# Fitting a helical minibinder to a bacterial glutaredoxin

This site on a bacterial glutaredoxin poses a mixed chemical problem. Aromatic and aliphatic side chains lie among acidic residues and exposed backbone, so a binder has to cover nonpolar surface without stranding polar groups away from water.

The target sequence is: MAPRAESAGSATRPGPDSNPIREAIEQVISENRVILFMKGTPEAPACGFSARTVAALQALEVPFAAVDVLPDARIRAELSLISEWPTIPQLFVGGQLIGGCDIVCEMYESGELEQALR

The starting design, a 77-residue minibinder, is: SEEEEAEAEAEARARRPEIERALASVLSPRERERFERQFRRAVLARYRRNAGLSPAGRRRSLERFERLAIREVLSAQ

Predicted structure:
């Protein structure tokens, strides 16, 4: 009985470590305590949901990194898989998804956002 | 505490059928499974942040969070 060919195309083995977009997203989430994935930039938000989320963060004067998902649709697609959350914007703090626009704005009004960002 | 985490998990599980019905028109079955896993994690995190509230206050906070999370998904499309 012949074994299945084990053949050592090892340098090209398909696997999860071949997704550079996902790796880049995971890296920026880990490198930045507060990071917002949004449509547009904090200086020029491209949708009302992103604008409201930025405004809440700016009102607290907490530094945050921002990633515009519009220039490369793969960013939003991979982020949705990583975060398991289907909408933009998405706020991460300490590597954990906090929520999108409605959740962040509610947390801002209640004072919970300031507590989570400390 | 482990008791508070079990309570939060039970609450998230009890709300799953309504979440599934609300989002079936906008998320595929696989997308709903992913959303529900993240929703459960978010419920736990919120429960821990609200540990200073009464049990009724924690429940009200989770109910509001559920409504906001569902609305957020529905309004995105």

The binder's second helix runs past target E84, W85 and L97, while its third crosses the target stretch from G100 to E106. All structures and outcomes here are computed: a structure prediction model judges each mutant, and nothing is measured in an assay.

## 1. Mutant L44V

For L44V, predicted binding to the target is higher than for the starting design. Binder position 44 lies in the second helix, and neither leucine nor the smaller, beta-branched valine makes a steady target contact, so the interface offers no explanation. V44 is carried forward.

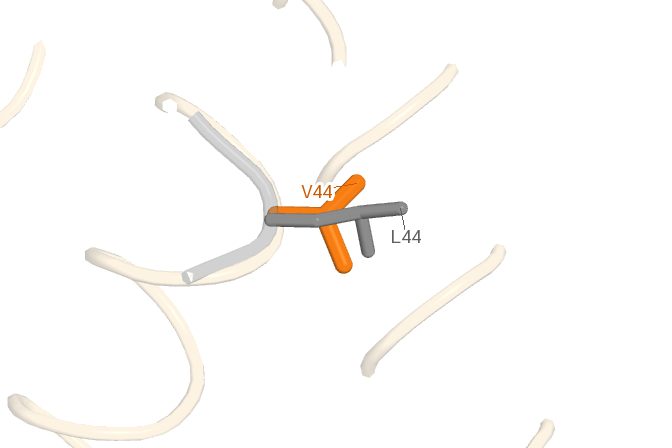
L44V, with no target residue near enough to draw; close-ups show the old side chain in gray, the new in orange and target residues in blue. Dashes in these pictures mark polar contacts in a single prediction; the text counts only contacts that most of the models share.

## 2. Mutant Y47F

With Y47F, the binder is predicted to grip the target less well than the best design so far. The substitution removes a hydroxyl from the second helix, but neither ring engages the target steadily, leaving the cause unclear. Tyrosine stays.

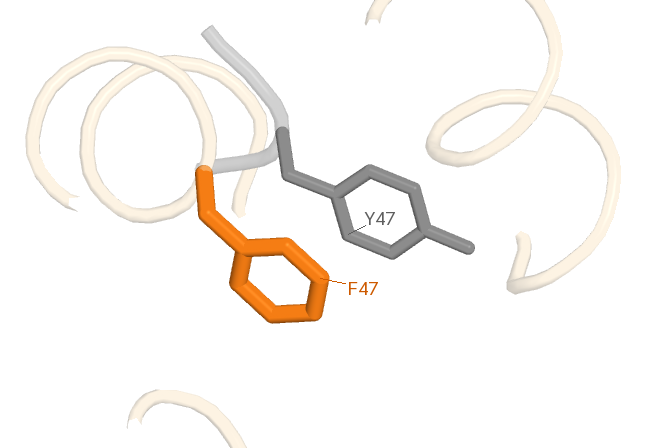
Y47F, with no target residue close enough to draw.

## 3. Mutant A42M

A42M probably makes a far better binder, according to the model. Alanine at this position in the second helix has no steady target contact, whereas methionine reaches target W85 and L97. Its long, flexible, nonpolar side chain plausibly covers a hydrophobic patch that a methyl group leaves open. M42 joins V44 in the design.

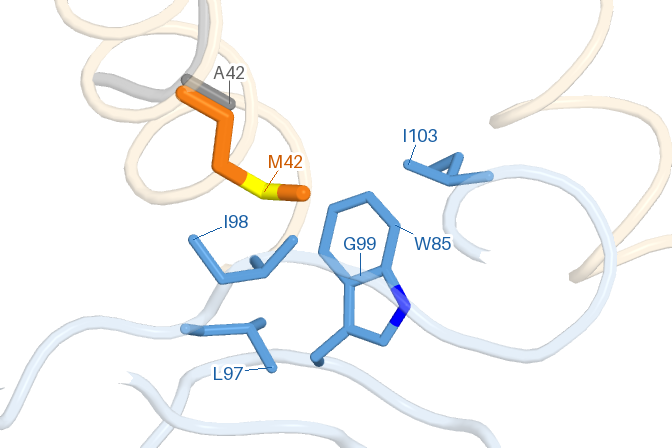
A42M beside target W85, L97 and I103.

## 4. Mutant R34K

Next to the best design so far, the R34K mutant is predicted to bind equally well. Arginine and lysine both lie against target E84 from the second helix. Each is long and positively charged, and the guanidinium group appears to add nothing essential. Arginine is retained.

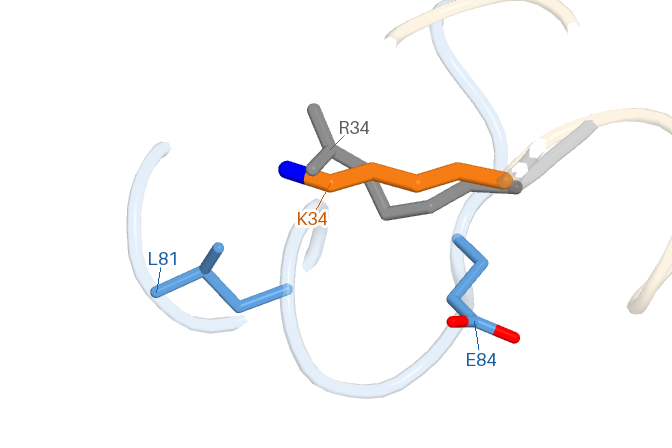
R34K beside target L81 and E84.

## 5. Mutant R37L

For R37L, computed binding is lower. Binder R37, a turn further along the helix, rests against target E84 and forms a salt bridge with it; leucine only grazes that residue. Binder L27 and S75 also lose their contacts with target P86 and F49, respectively. Losing the charge pair is a likely cause, and R37 stays.

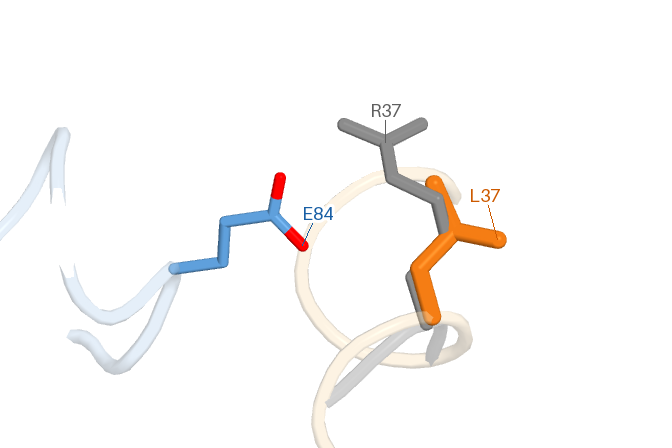
R37L beside target E84.

## 6. Mutant F65Y

With F65Y, the modelled grip is weaker. Both rings pack against target I103 from the third helix, but tyrosine brings a hydroxyl that may be awkward beside this nonpolar partner. Elsewhere, binder F39 gains contact with target W85, while binder R37 and S75 lose packing against target E84 and F49. The substitution is dropped.

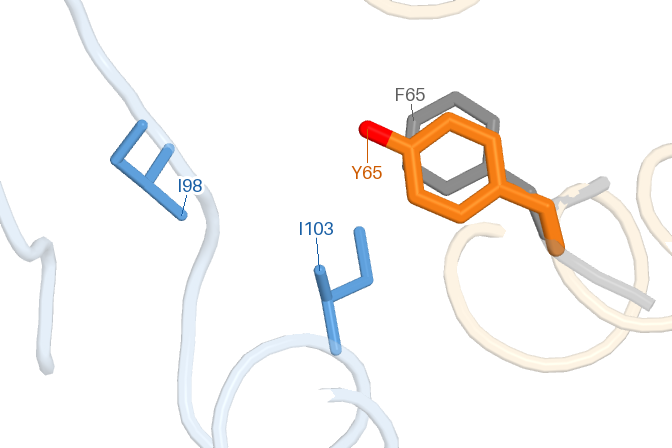
F65Y beside target I98 and I103.

## 7. Mutant R34F

R34F is predicted to make a far worse binder. Phenylalanine still touches target E84, but the third helix suffers: binder E72 loses hydrogen bonds to the backbone of target D102 and I103, gaining one to T87, and binder L68 leaves D102. A rigid, nonpolar ring beside the glutamate may disturb how the whole binder sits. R34 remains.

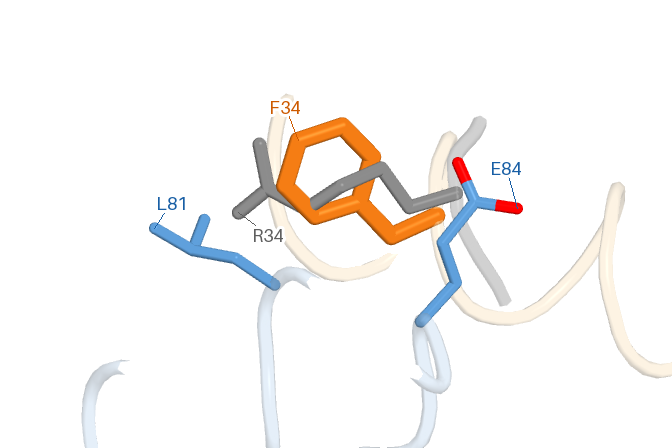
R34F beside target L81 and E84.

## 8. Mutant E72S

Compared with the best design so far, E72S is expected to bind worse. From the third helix, binder E72 hydrogen-bonds to target W85 and to the backbone of G100, C101, D102 and I103. Serine merely brushes target T87 and D102. Backbone amides near the start of a helix are good partners for a carboxylate, and serine probably lacks both the reach and the charge to use them. Glutamate is kept.

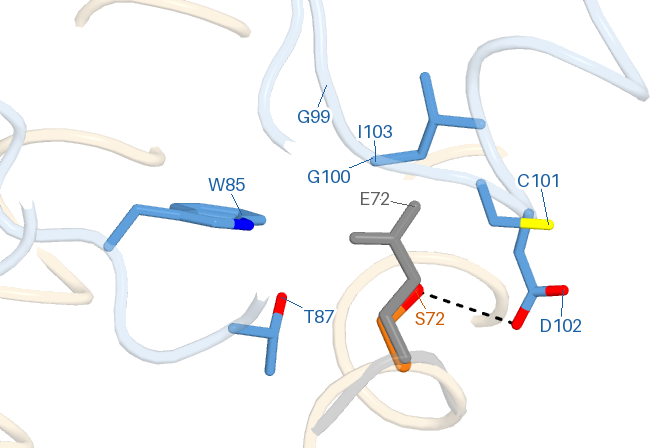
E72S beside target W85, T87 and the stretch from G99 to I103.

## 9. Mutant F35L, F39R, E72H, S75F

For F35L, F39R, E72H and S75F together, predicted binding is far lower. Beforehand, binder F35 lies on target W85 and P86, F39 skims W85, E72 holds the target backbone, and S75 meets target F49. The model cannot place the mutant with confidence, so its contacts are unknown. Losing the carboxylate is a reasonable suspect, but no single substitution can be blamed, and none is kept.

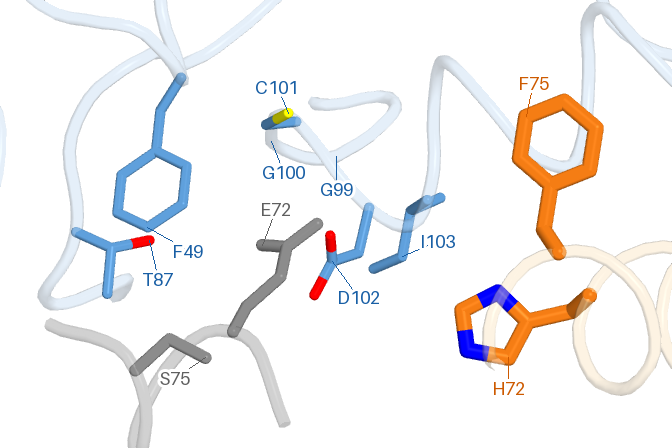
E72H and S75F laid onto the earlier design's pose, near target F49, T87 and G99 to I103.

## 10. Mutant F65L

With F65L, the binder is predicted to hold the target more tightly. Leucine preserves the packing against target I103, although binder A76 loses contact with target T87. Taken with the tyrosine result, this suggests that a compact aliphatic side chain fits here better than a ring. L65 is carried forward.

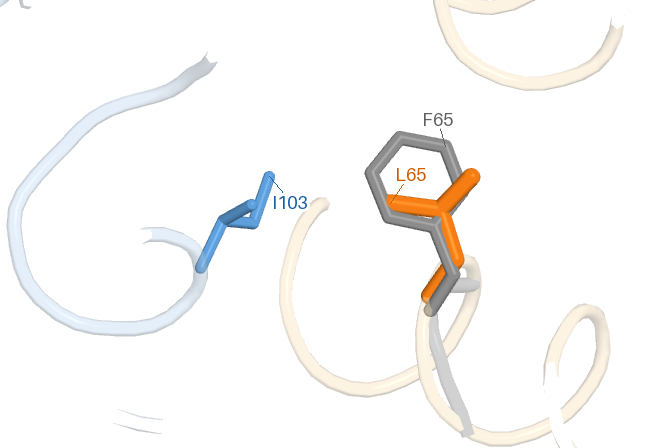
F65L beside target I103.

## 11. Mutant E5D

E5D is probably neutral for computed binding. It shortens an acidic side chain in the first helix, which makes no steady target contact in either form. Target E112 trades a salt bridge with binder R49 for a hydrogen bond with binder N50. The substitution is not adopted here.

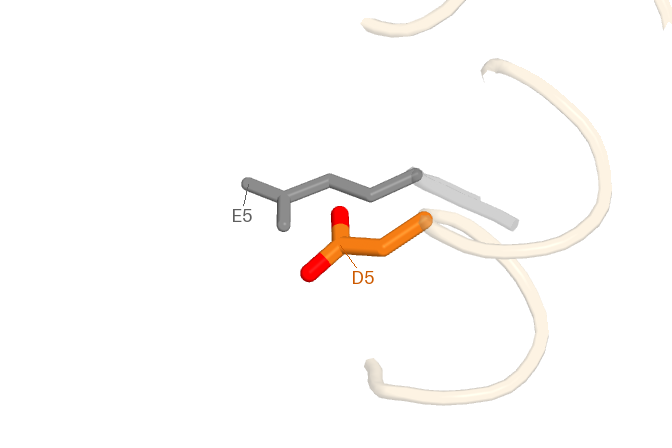
E5D, with no target residue close enough to draw.

## 12. Mutant F39Y

Against the best design so far, F39Y is predicted to bind about equally well. Either ring in the second helix only skims target W85, so there is presumably room for a hydroxyl. Binder F35 loses contact with target P86, and binder E72 gains a backbone hydrogen bond to target D102. Phenylalanine stays.

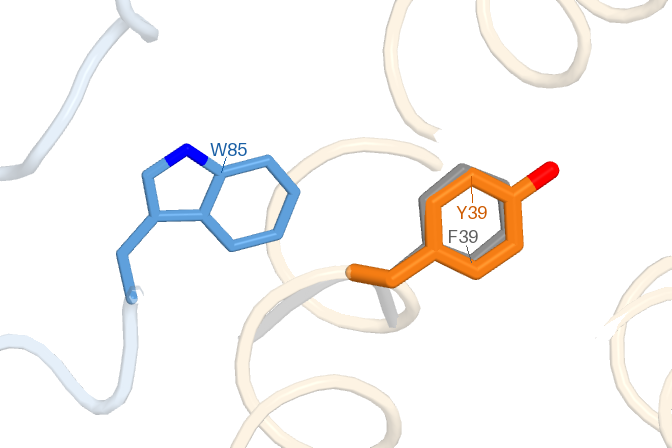
F39Y beside target W85.

## 13. Mutant N50L

For N50L, modelled binding is much lower. Binder N50 sits in the loop after the second helix and makes only glancing contact with target E112, yet with leucine the model finds no reliable arrangement of the complex. So slight a contact hardly explains this; asparagine may support a turn that leucine disfavors. N50 is retained.

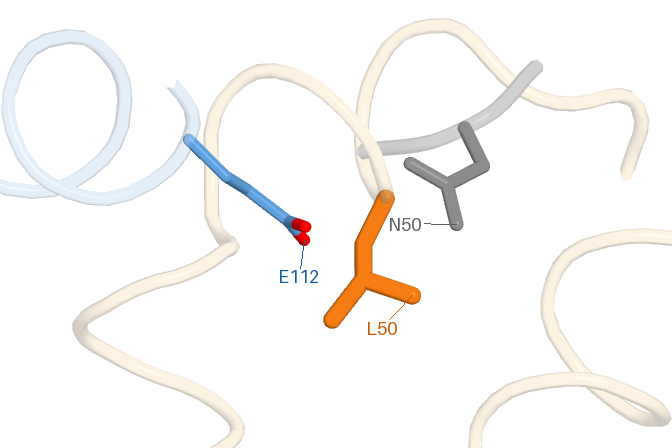
N50L laid onto the earlier design's pose, near target E112.

## 14. Mutant R34N

With R34N, the predicted grip is about the same. Binder R34 now touches target L81 as well as E84; asparagine keeps only E84, while binder A76 regains target T87. Since lysine and asparagine are tolerated and phenylalanine is not, polarity seems to matter more here than charge or length. Arginine remains.

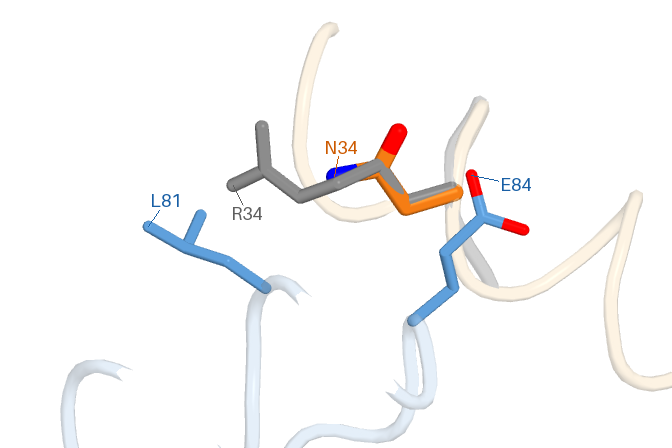
R34N beside target L81 and E84.

## 15. Mutant M42A

M42A makes a far worse binder in the prediction. Returning to alanine removes the packing against target W85 and L97. Binder R46 also loses its salt bridge with target E112, and binder E72 its hydrogen bond to the target C101 backbone. This reversal supports the idea that methionine helps seat the wider interface, and M42 stays.

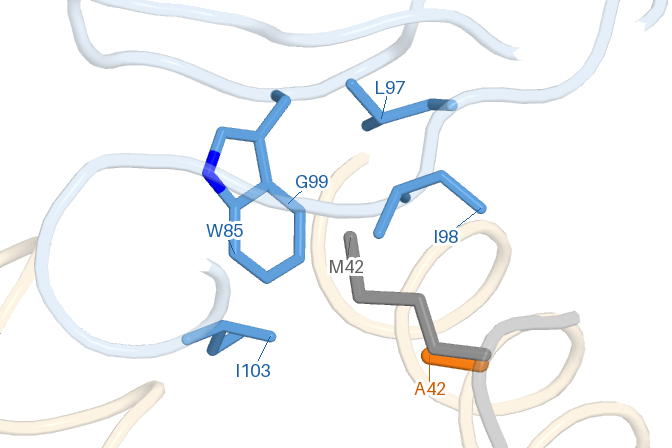
M42A beside target W85, L97 and I103.

## 16. Mutant R34I, L68E, R71L, E72D

Beside the best design so far, the mutant combining R34I, L68E, R71L and E72D is expected to bind far worse. Binder I34 keeps target E84 but loses L81. In the third helix, E68 preserves leucine's packing but puts a negative charge near target D102, just as L71 gives up the salt bridge to that residue.

The shorter binder D72 still reaches the target backbone at G100 and C101 and gains T87, but loses W85 and I103. Repulsion and reduced reach could both contribute, though their shares cannot be separated. All four substitutions are dropped.

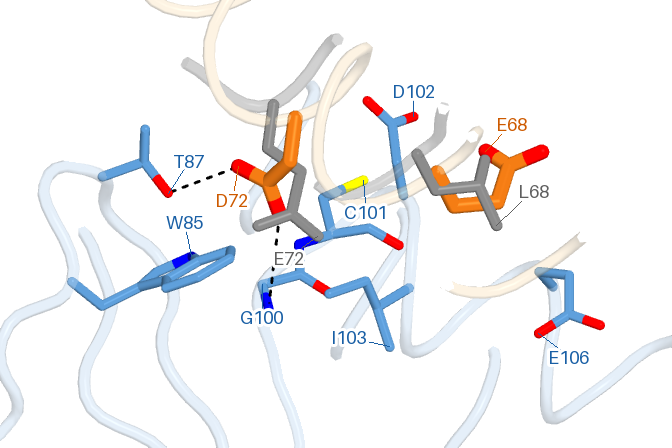
E72D and L68E near target W85, T87, G100 to I103, and E106.

## 17. Mutant E5D, E11L, E36F, Y47F

For E5D, E11L, E36F and Y47F together, predicted binding is higher. These positions in the first and second helices make no steady target contact before or after. Elsewhere, binder M42 extends to target I103, binder N50 hydrogen-bonds to target E112, and binder E72 adds a backbone hydrogen bond to target D102.

The effect is presumably indirect and cannot be assigned to one substitution. Tested singly in earlier designs, E5D is neutral and Y47F unfavorable. All four are carried forward.

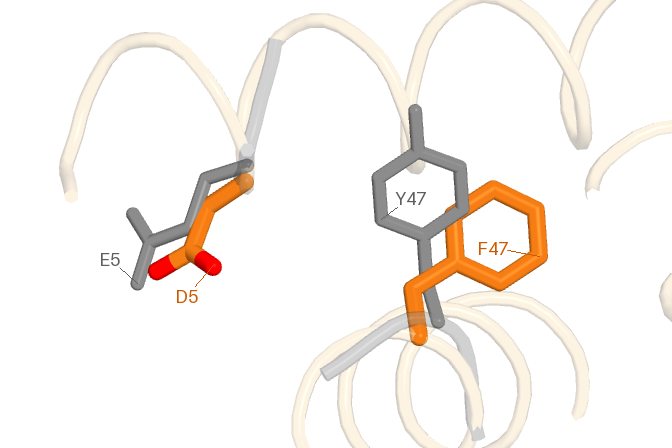
E5D and Y47F, with no target residue close enough to draw.

## 18. Mutant R49L

With R49L, the computed grip is essentially unchanged. At the end of the second helix, leucine exchanges arginine's salt bridge with target E112 for packing against E112, Q115 and A116. Binder R64 picks up a salt bridge to E112, and binder R46 touches target M107, which may make up the difference. R49 is kept.

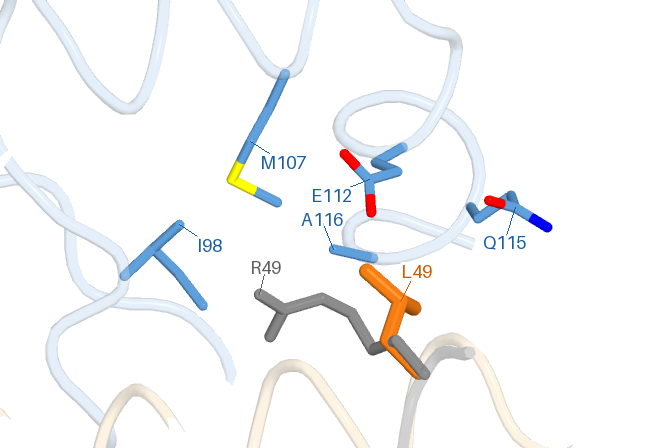
R49L near target M107, E112, Q115 and A116.

## 19. Mutant R64N

R64N is probably a neutral change in predicted binding. Binder R64, in the third helix, lies against target E106 and forms a salt bridge with it. Asparagine offers a hydrogen bond instead, which apparently suffices. Arginine stays.

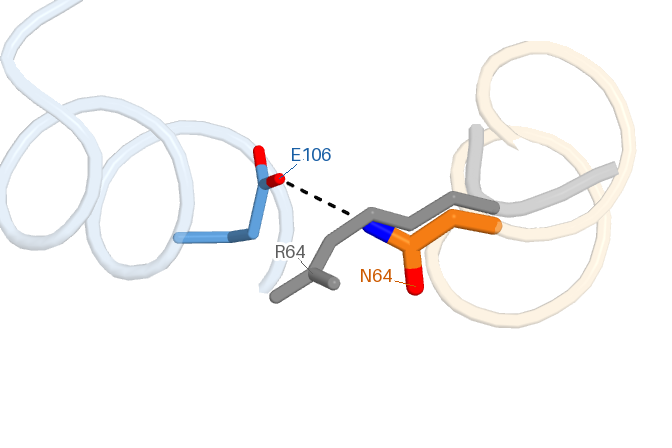
R64N beside target E106.

## What this target wants from a binder

The best design overall is mutant 17, carrying E5D, E11L, E36F, A42M, L44V, Y47F and F65L. It has a confidently modelled interface and is predicted to bind far better than the starting design.

Its sequence is: SEEEDAEAEALARARRPEIERALASVLSPRERERFFRQFRRMVVARFRRNAGLSPAGRRRSLERLERLAIREVLSAQ

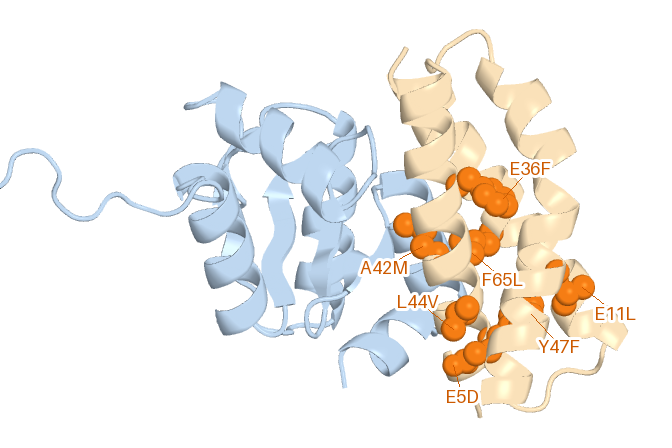
The final complex, with the target in pale blue, the binder in pale orange and side chains that differ from the start as orange spheres.

The predictions favor a nonpolar center: a long hydrophobic side chain at binder position 42, covering target W85, L97 and I103, and leucine in preference to a ring at 65. Binder F35, A69 and V73 add packing around target W85 and P86, though none is tested alone.

Around that center, they favor glutamate at binder position 72 to engage the target backbone from G100 to I103, arginine at 37 to pair with target E84, and asparagine at loop position 50. Binder position 34 accepts the polar residues tried, and the salt bridges from 49 and 64 appear individually replaceable.

The substitutions to avoid, by these predictions, are alanine at 42, serine at 72, phenylalanine at 34, tyrosine at 65, and leucine at 37 or 50. Adding negative charge near target D102 while removing its arginine partner also looks unfavorable, although that evidence comes only from a combined mutant.